# Reading a minibinder interface on a PTS EIIA domain

The surface covered by this 93-residue helical minibinder spanned two helical stretches, a strand and several loops of its target, a PTS EIIA type-2 domain-containing protein from unclassified Acidobacteriota. It offered a mix of hydrophobic, polar and charged side chains. All structures and binding effects described here were computed, and none was tested by experiment.

Target sequence: MKLDQFVRKAHIRFQFDADDKTDFFKKMARDITTIHPDFEEERLLELFYLREETMSTGIGNGIAIPHVMYERCESQEIFVYRLAKPIDFAALDKKPVELVFAMVGAPSPSNIINLQILAKLALMIKHPEFLEKLLAAESADALFEALIHYD

Starting binder sequence: MTKEEQLESLRKYASEYAERNGVSFAVAAIKFLAIIDFLLEMGYTQEEIIEKIEEFAKMDGREIAETLYEKAETRPDGEAKEAAEAFYRIYLN

In silico complex, binder last:
Amino acid sequence: MKLDQFVRKAHIRFQFDADDKTDFFKKMARDITTIHPDFEEERLLELFYLREETMSTGIGNGIAIPHVMYERCESQEIFVYRLAKPIDFAALDKKPVELVFAMVGAPSPSNIINLQILAKLALMIKHPEFLEKLLAAESADALFEALIHYD
Amino acid sequence: MTKEEQLESLRKYASEYAERNGVSFAVAAIKFLAIIDFLLEMGYTQEEIIEKIEEFAKMDGREIAETLYEKAETRPDGEAKEAAEAFYRIYLN
């Protein structure tokens, strides 16, 4: 599986400003609906809040992977946010988050595509240079190129 | 259980898995989030999921993959195959 079918350059945000986790989700939901005007901002935000309240998606090493199924989404999409500053995300390693892979997928027939994306991310994260390159990137284009290089 | 207690349990179990299997905490965390998503879709409560994760933390990757494959067999044939492949990729690598 390649992630380049789920992420485009337009899905990359560099120096994304967020004060805290709640502010991040509000701004992210708004950002996604600028890309998909047919998405309902408040519903999308609610879905992310509900998923995050079930269990934190801050997986450690400065990474969070919030992911939802959304009824208006027709295909899986990944949005990548490099934050302007680290924020408290209640991450599992108790460290702040700097890099967010937000995923929105179609609800039917199942979330098997989400499992395949999580498997791919796990393989990419095993490369210590992957995270170093993403955090060292100085532009959205550099972020995208680094992501595709390890894809 | 409170949300804080559930989070602390997941931290504990992900740490145990990471140490046992020689992987980073982030890799272990992704694996457990995949399990959580799968079990939520199958209708398990959060409390039931935490109990399952405690058991999985004591297993190696192959044991987890086989257990999740058996649960996936209750799904339509095409989904069972795809779910099994996804679980084996997550837990055998």

Each candidate was made from the best design so far and compared with it. Target residues are identified as such, and all others belong to the binder.

## 1. Glu82 to Ile

Glu82 to Ile was predicted to leave the binder holding the target about as tightly. Both side chains lay against target Ile112 from helix 5, so a more hydrophobic partner brought no evident benefit. Elsewhere, the Asn93 backbone lost its hydrogen bond to target Lys126. The starting design stayed.

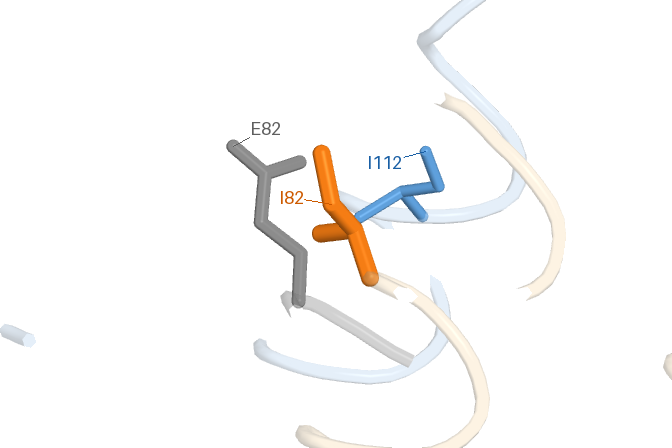
Glu82 to Ile, with the old side chain in gray, the new one in orange and target Ile112 in blue. Throughout, dashed lines are the polar contacts of just the one model drawn; only those that persist from model to model count as bonds in the text.

## 2. Glu8 to Asp

The expected effect of Glu8 to Asp on affinity was negligible. Glu8, in helix 1, formed a salt bridge with target Lys94, which the shorter aspartate hardly reached. That suggested the bridge contributed little, as is common for charge pairs exposed to water. The mutation was not kept.

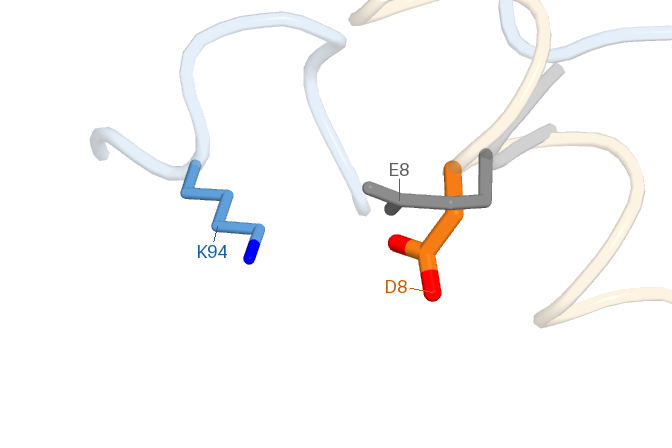
Glu8 to Asp beside target Lys94.

## 3. Ile30 to Phe and Glu41 to Lys

For Ile30 to Phe with Glu41 to Lys, both in helix 2, the predicted outcome was a large loss of affinity. Ile30 had nestled among target Ile59, Leu118, Leu121 and Ala122, while Glu41 touched target Ser110 and hydrogen-bonded to target Asn111.

The candidate could not be placed reliably on the target, leaving its new contacts unknown. The ring may have overfilled a snug hydrophobic site, but the charge reversal could also have been responsible. Both mutations were dropped.

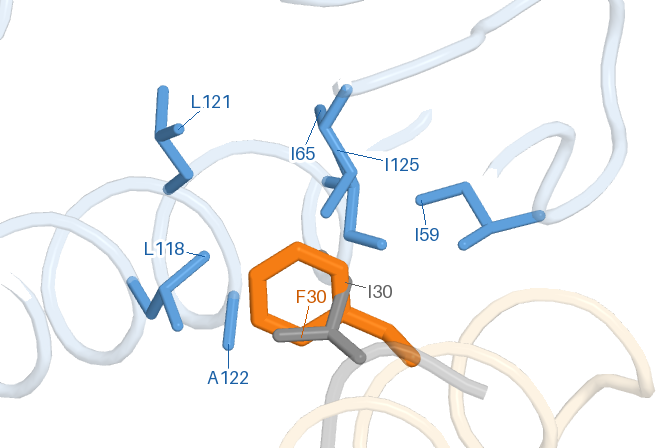
Ile30 to Phe among target Ile59, Ile65, Leu118, Leu121, Ala122 and Ile125.

## 4. Leu10 to Tyr

Leu10 to Tyr left the binder gripping the target more tightly in the prediction. In helix 1, the leucine had touched target Met55 and Leu92, whereas the tyrosine kept only the methionine. Phe32 also came against target Met55 and Leu33 reached target His67, while Glu79 left target Ile112.

Methionine packs well against aromatic rings, so surrounding it with Tyr10 and Phe32 plausibly explained the gain. This became the best design so far.

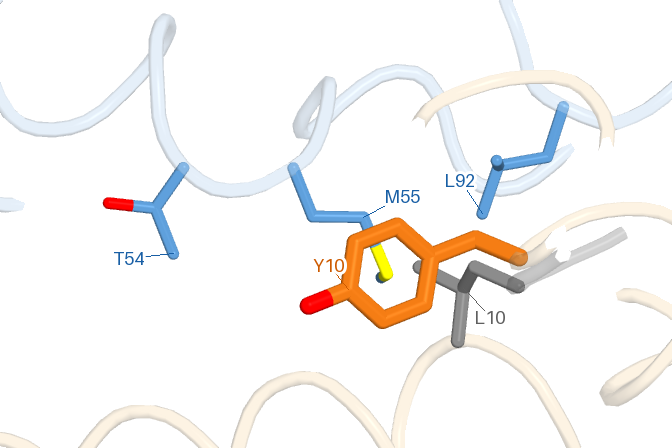
Leu10 to Tyr with target Thr54, Met55 and Leu92.

## 5. Val27 to Ala and Phe87 to Ala

The computed effect of Val27 to Ala plus Phe87 to Ala on affinity was detrimental. Val27, in helix 2, had rested on target Ile125 and Lys126, but alanine only grazed the isoleucine. In helix 5, Phe87 had covered target Leu115, and its replacement made no lasting contact.

Both mutations withdrew nonpolar surface from the same helical stretch of the target, a likely cost that could not be divided between them. Neither was kept.

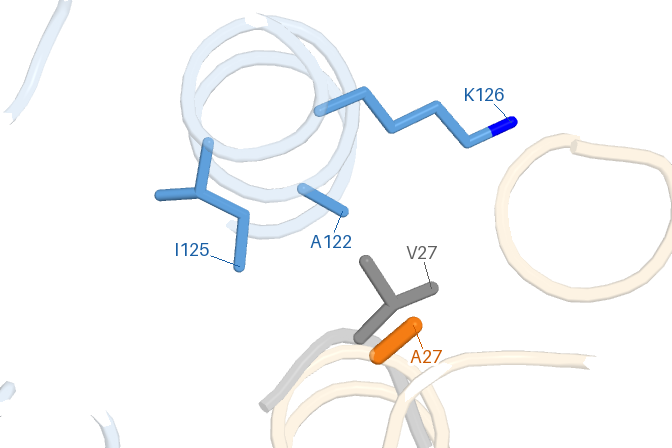
Val27 to Ala near target Ala122, Ile125 and Lys126.

## 6. Leu7 to Asn and Arg11 to His

For Leu7 to Asn with Arg11 to His, both in helix 1, the prediction was a gain of affinity. Leu7 had leaned on target Leu92, and asparagine instead hydrogen-bonded to the backbone of target Ala90. Arg11 had contacted target Leu92 and Lys94, bonding to the former's backbone but bringing its positive charge close to the latter's. Histidine only brushed target Leu92 and Asp93.

Elsewhere, Gln6 gained a hydrogen bond to the backbone of target Glu53, the Leu33 backbone gained one to target Arg51, and packing shifted around target Ile112, Leu115 and Leu121. Reduced repulsion, the new bonds or both may have helped. The pair joined Tyr10 in the best design so far.

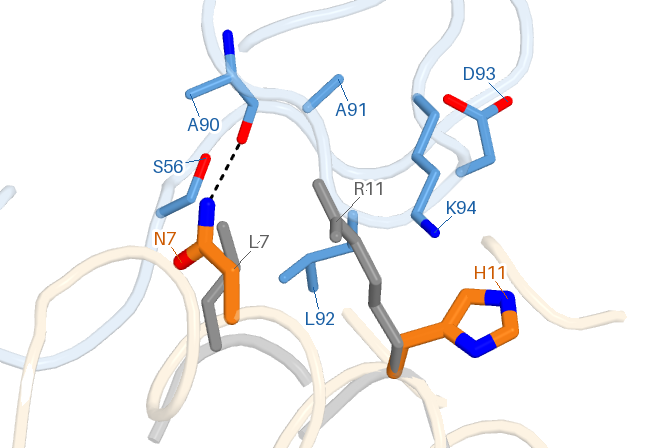
Leu7 to Asn and Arg11 to His with target Ser56, Ala90, Ala91, Leu92, Asp93 and Lys94.

## 7. Ala34 to Gly and Tyr91 to Asp

Ala34 to Gly and Tyr91 to Asp left modelled binding about as tight as before. In helix 2, alanine and glycine alike skimmed target Leu115 and Leu118. Tyr91, in helix 5, had lain across target Leu115, Leu118 and Ala119 with hydrogen bonds to the backbone there, while aspartate made no persistent contact. The contacts did not explain why that loss cost so little. The candidate was set aside.

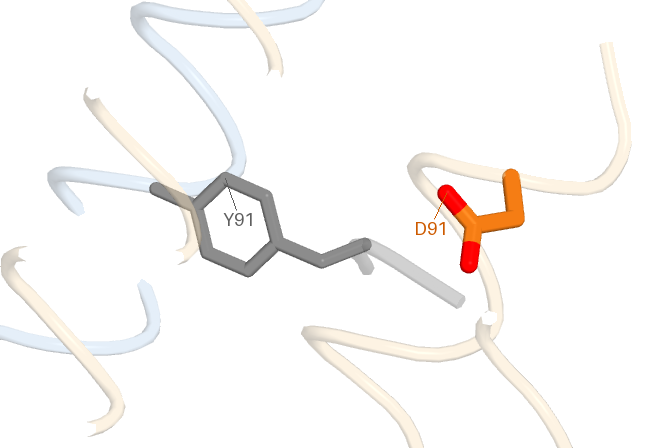
Tyr91 to Asp, with the old binder overlaid on the new pose and no target residue close enough to draw.

## 8. Lys3 to Val and Gln6 to Arg

From Lys3 to Val with Gln6 to Arg, no real effect on affinity was expected. Near the start of helix 1, Lys3 had hydrogen-bonded to the backbone of target Glu52 and Glu53, whereas valine simply rested against the latter. Arg6 preserved glutamine's bond to the backbone of target Glu53 and added one to that of target Thr54.

Asn7 also switched its backbone partner from target Ala90 to Ser56. Gains and losses may have cancelled, and neither mutation was retained.

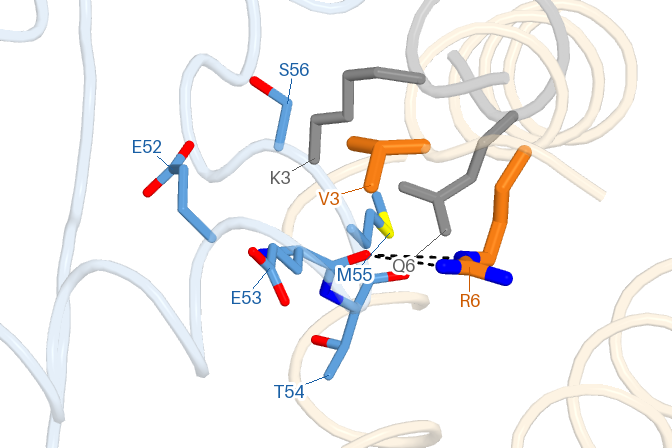
Gln6 to Arg and Lys3 to Val along target Glu52 through Ser56.

## 9. Leu33 to Ala and Ala83 to Glu

For Leu33 to Ala with Ala83 to Glu, the predicted outcome was essentially unchanged affinity. Shortening Leu33 in helix 2 removed packing against target Met55, Thr57, Ile65 and His67, although its backbone bond to target Arg51 survived. In helix 5, Ala83 had scarcely met target Leu115, while glutamate hydrogen-bonded to target Asn111.

Either the new bond compensated, or the leucine mattered less than its contacts implied. The pair was not adopted.

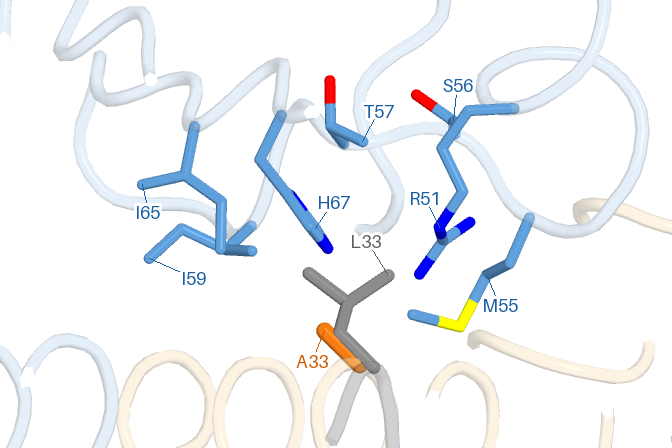
Leu33 to Ala amid target residues including Arg51, Met55, Thr57, Ile65 and His67.

## 10. Ala34 to His

Ala34 to His was predicted to leave the binder holding the target less tightly. Histidine pressed against target Leu115 and Leu118, which alanine had only skimmed. Meanwhile, Gln6 and Tyr91 lost their respective hydrogen bonds to the backbone of target Glu53 and Leu115.

A bulky, partly polar ring probably suited this hydrophobic spot poorly, consistent with the earlier tolerance of glycine. Ala34 stayed.

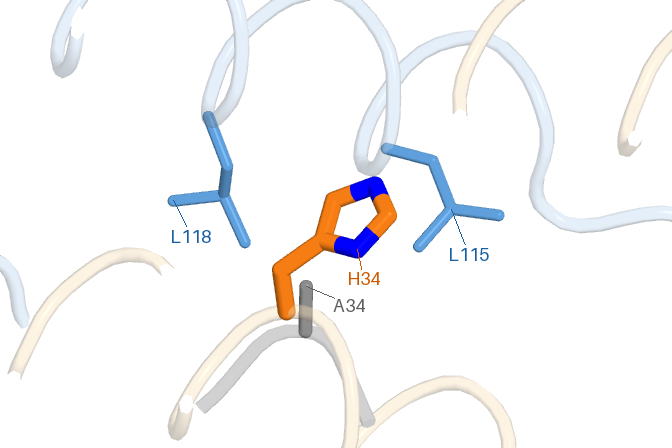
Ala34 to His beside target Leu115 and Leu118.

## 11. Glu8 to Asp and Ala29 to Gln

The modelled effect of Glu8 to Asp with Ala29 to Gln on affinity was strongly detrimental. This time Asp8 kept the salt bridge to target Lys94. Ala29, in helix 2, had sat against target Ile59. Glutamine additionally reached target Met55 and Leu92 and hydrogen-bonded to the backbone of target Ser56 and Gly58.

Since Asp8 alone had been neutral in the starting design, Gln29 was the likelier cause. Fitting a long polar side chain into a methyl group's space may have cost more than its bonds repaid. The candidate was discarded.

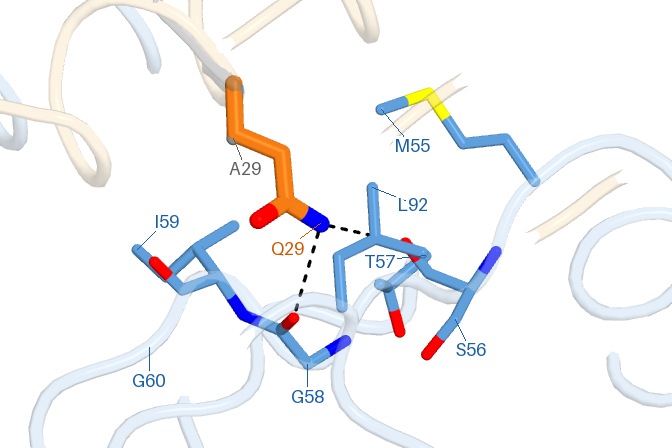
Ala29 to Gln with target Met55 through Gly60 and Leu92.

## 12. Ala26 to Val and Leu33 to Ser

For Ala26 to Val with Leu33 to Ser, both in helix 2, the prediction was little change in affinity. Valine turned glancing contacts with target Ile59, Asn61 and Ile125 into firmer packing and also met target Gly60. Serine gave up the leucine's packing but supplemented the backbone bond to target Arg51 with one from its hydroxyl.

Again a small residue was tolerated at position 33, possibly with help from its companion mutation. Neither was carried forward.

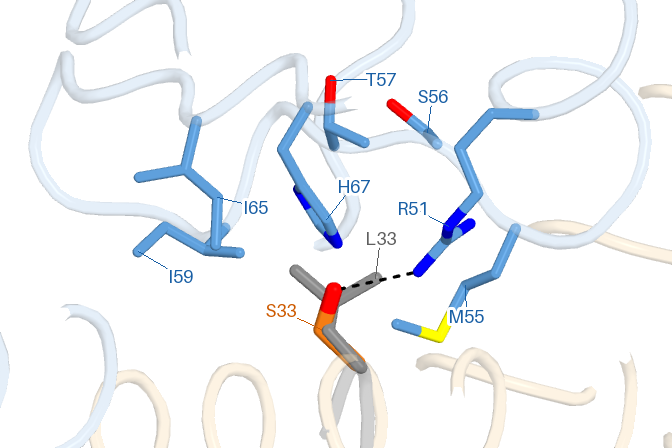
Leu33 to Ser amid target residues including Arg51, Met55, Thr57, Ile65 and His67.

## 13. Glu41 to Met

Glu41 to Met left computed binding about equally tight. A hydrogen bond from helix 2 to target Asn111 gave way to packing against the same residue, suggesting that neither the bond nor the negative charge was essential. That did not settle whether the earlier lysine had been harmless. Glu41 remained.

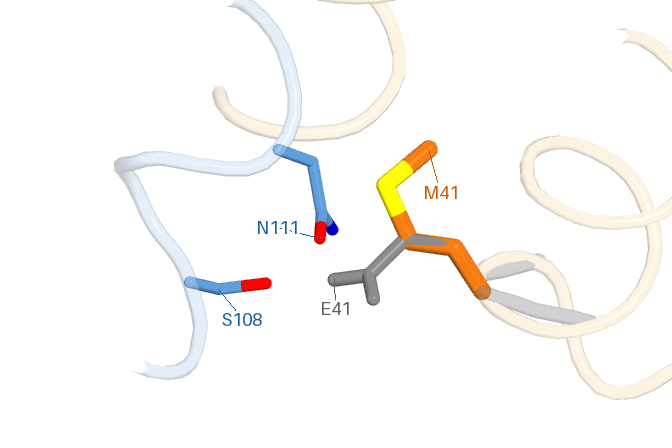
Glu41 to Met near target Ser108 and Asn111.

## 14. Thr67 to Lys

Thr67 to Lys had no appreciable expected effect on affinity. Neither residue made sustained contact with the target from helix 4, which fitted the result, although Ala86 parted from target Ile112 and Tyr91 from target Leu115. The best design so far was unchanged.

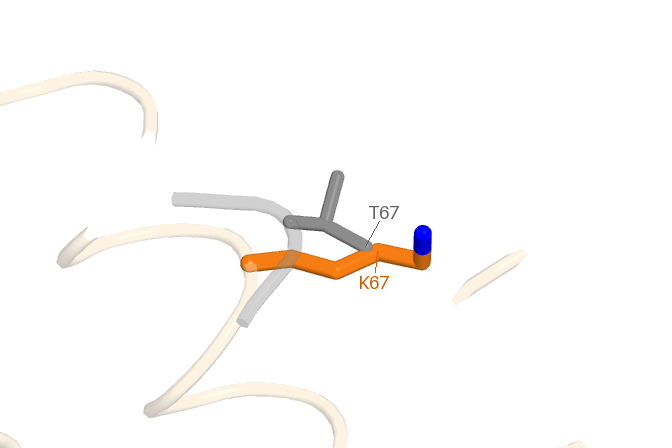
Thr67 to Lys, with no target residue near enough to draw.

## 15. Arg89 to Asp

For Arg89 to Asp, the predicted outcome was much the same affinity. This helix 5 position had no stable target partner with either charge. Ile30 gained contact with target Leu121, while Tyr91 lost its hold on target Leu115 and Leu118, another hint that those tyrosine contacts were dispensable. The mutation was not kept.

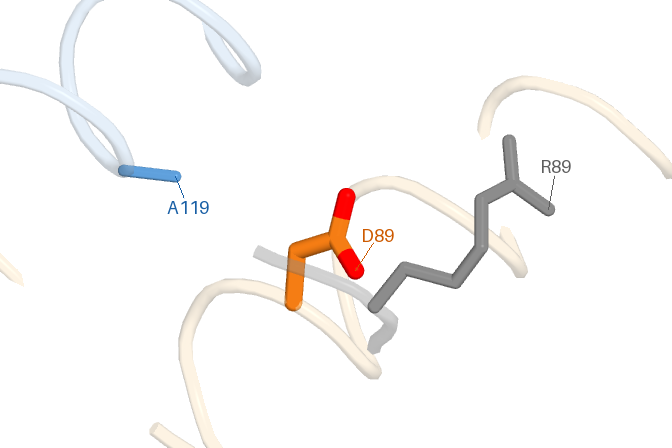
Arg89 to Asp near target Ala119, with the old binder overlaid on the new pose.

## 16. Gln6 to Met and Val27 to Arg

Gln6 to Met and Val27 to Arg were predicted to loosen the binder's hold. Methionine could not donate glutamine's hydrogen bond to the backbone of target Glu53, and Lys3 lost its neighbouring bonds too. Val27 had rested on target Lys126. Arginine touched both that residue and target Ile125, but placed a positive charge beside the lysine's.

Lost hydrogen bonds and added repulsion were both plausible causes, and the pair was dropped.

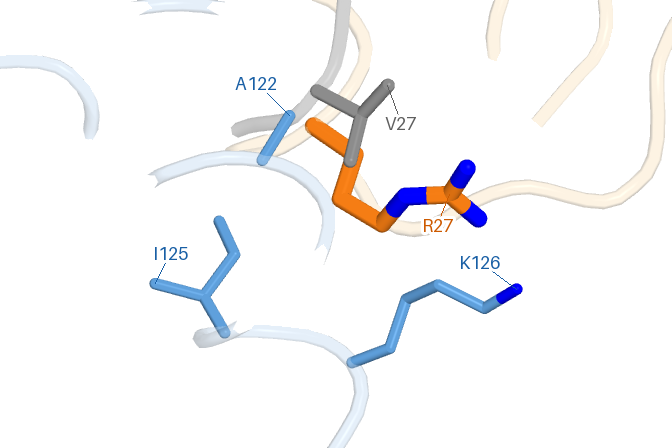
Val27 to Arg beside target Ala122, Ile125 and Lys126.

## 17. Leu40 to Gln and Ile90 to Leu

The computed effect of Leu40 to Gln with Ile90 to Leu on affinity was unfavourable. In helix 2, Leu40 had only grazed target Arg51 and Thr54, and glutamine settled against the threonine. In helix 5, position 90 moved its contact from target Gln116 to Ala119.

Farther away, Lys3 lost its bonds to the target backbone and Asn7 changed partners. The local contacts offered no clear explanation, and neither mutation was kept.

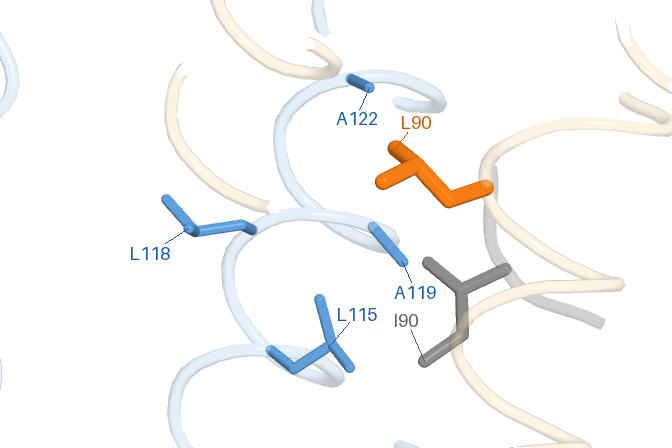
Ile90 to Leu with target Leu115, Leu118, Ala119 and Ala122, the old binder overlaid on the new pose.

## What this target wants from a binder

The best design overall was candidate 6, carrying Leu7 to Asn, Leu10 to Tyr and Arg11 to His. Its predicted binding was far better than the starting design's, and its interface was modelled with confidence.

Final binder sequence: MTKEEQNESYHKYASEYAERNGVSFAVAAIKFLAIIDFLLEMGYTQEEIIEKIEEFAKMDGREIAETLYEKAETRPDGEAKEAAEAFYRIYLN

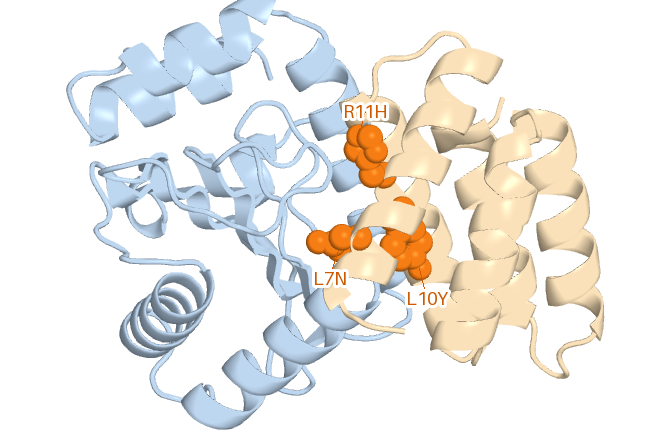
The final complex, with the target in pale blue, the binder in pale orange and side chains that differ from the start as orange spheres.

Along helix 2, the predictions favored closely fitted hydrophobic side chains: Ala29 against target Ile59, Ile30 among target Ile59, Leu118 and Ala122, Val27 beside target Lys126, and a small residue at position 34. Phe25 covered target Leu92 and Asp93, and Asp37 paired with target Arg51 and His67, though neither was varied.

In helix 1, they favored aromatic Tyr10 on target Met55, the Asn7 and His11 pair near the target's Ala90 to Lys94 loop, and perhaps a hydrogen-bond donor at position 6. In helix 5, they supported keeping Phe87 and Ile90 against target Leu115 and Gln116, on evidence from paired mutations only. Positions 8, 33, 41, 82 and 91 tolerated at least some substitutions.

The predictions argued against bulk at position 34 and probably at 29. More tentatively, they disfavored a ring at 30, trimming 27 and 87 together, and positive charges beside target Lys94 or Lys126. Overall, they favored side chains matched to the available space and local charge over those that merely touched more of the target.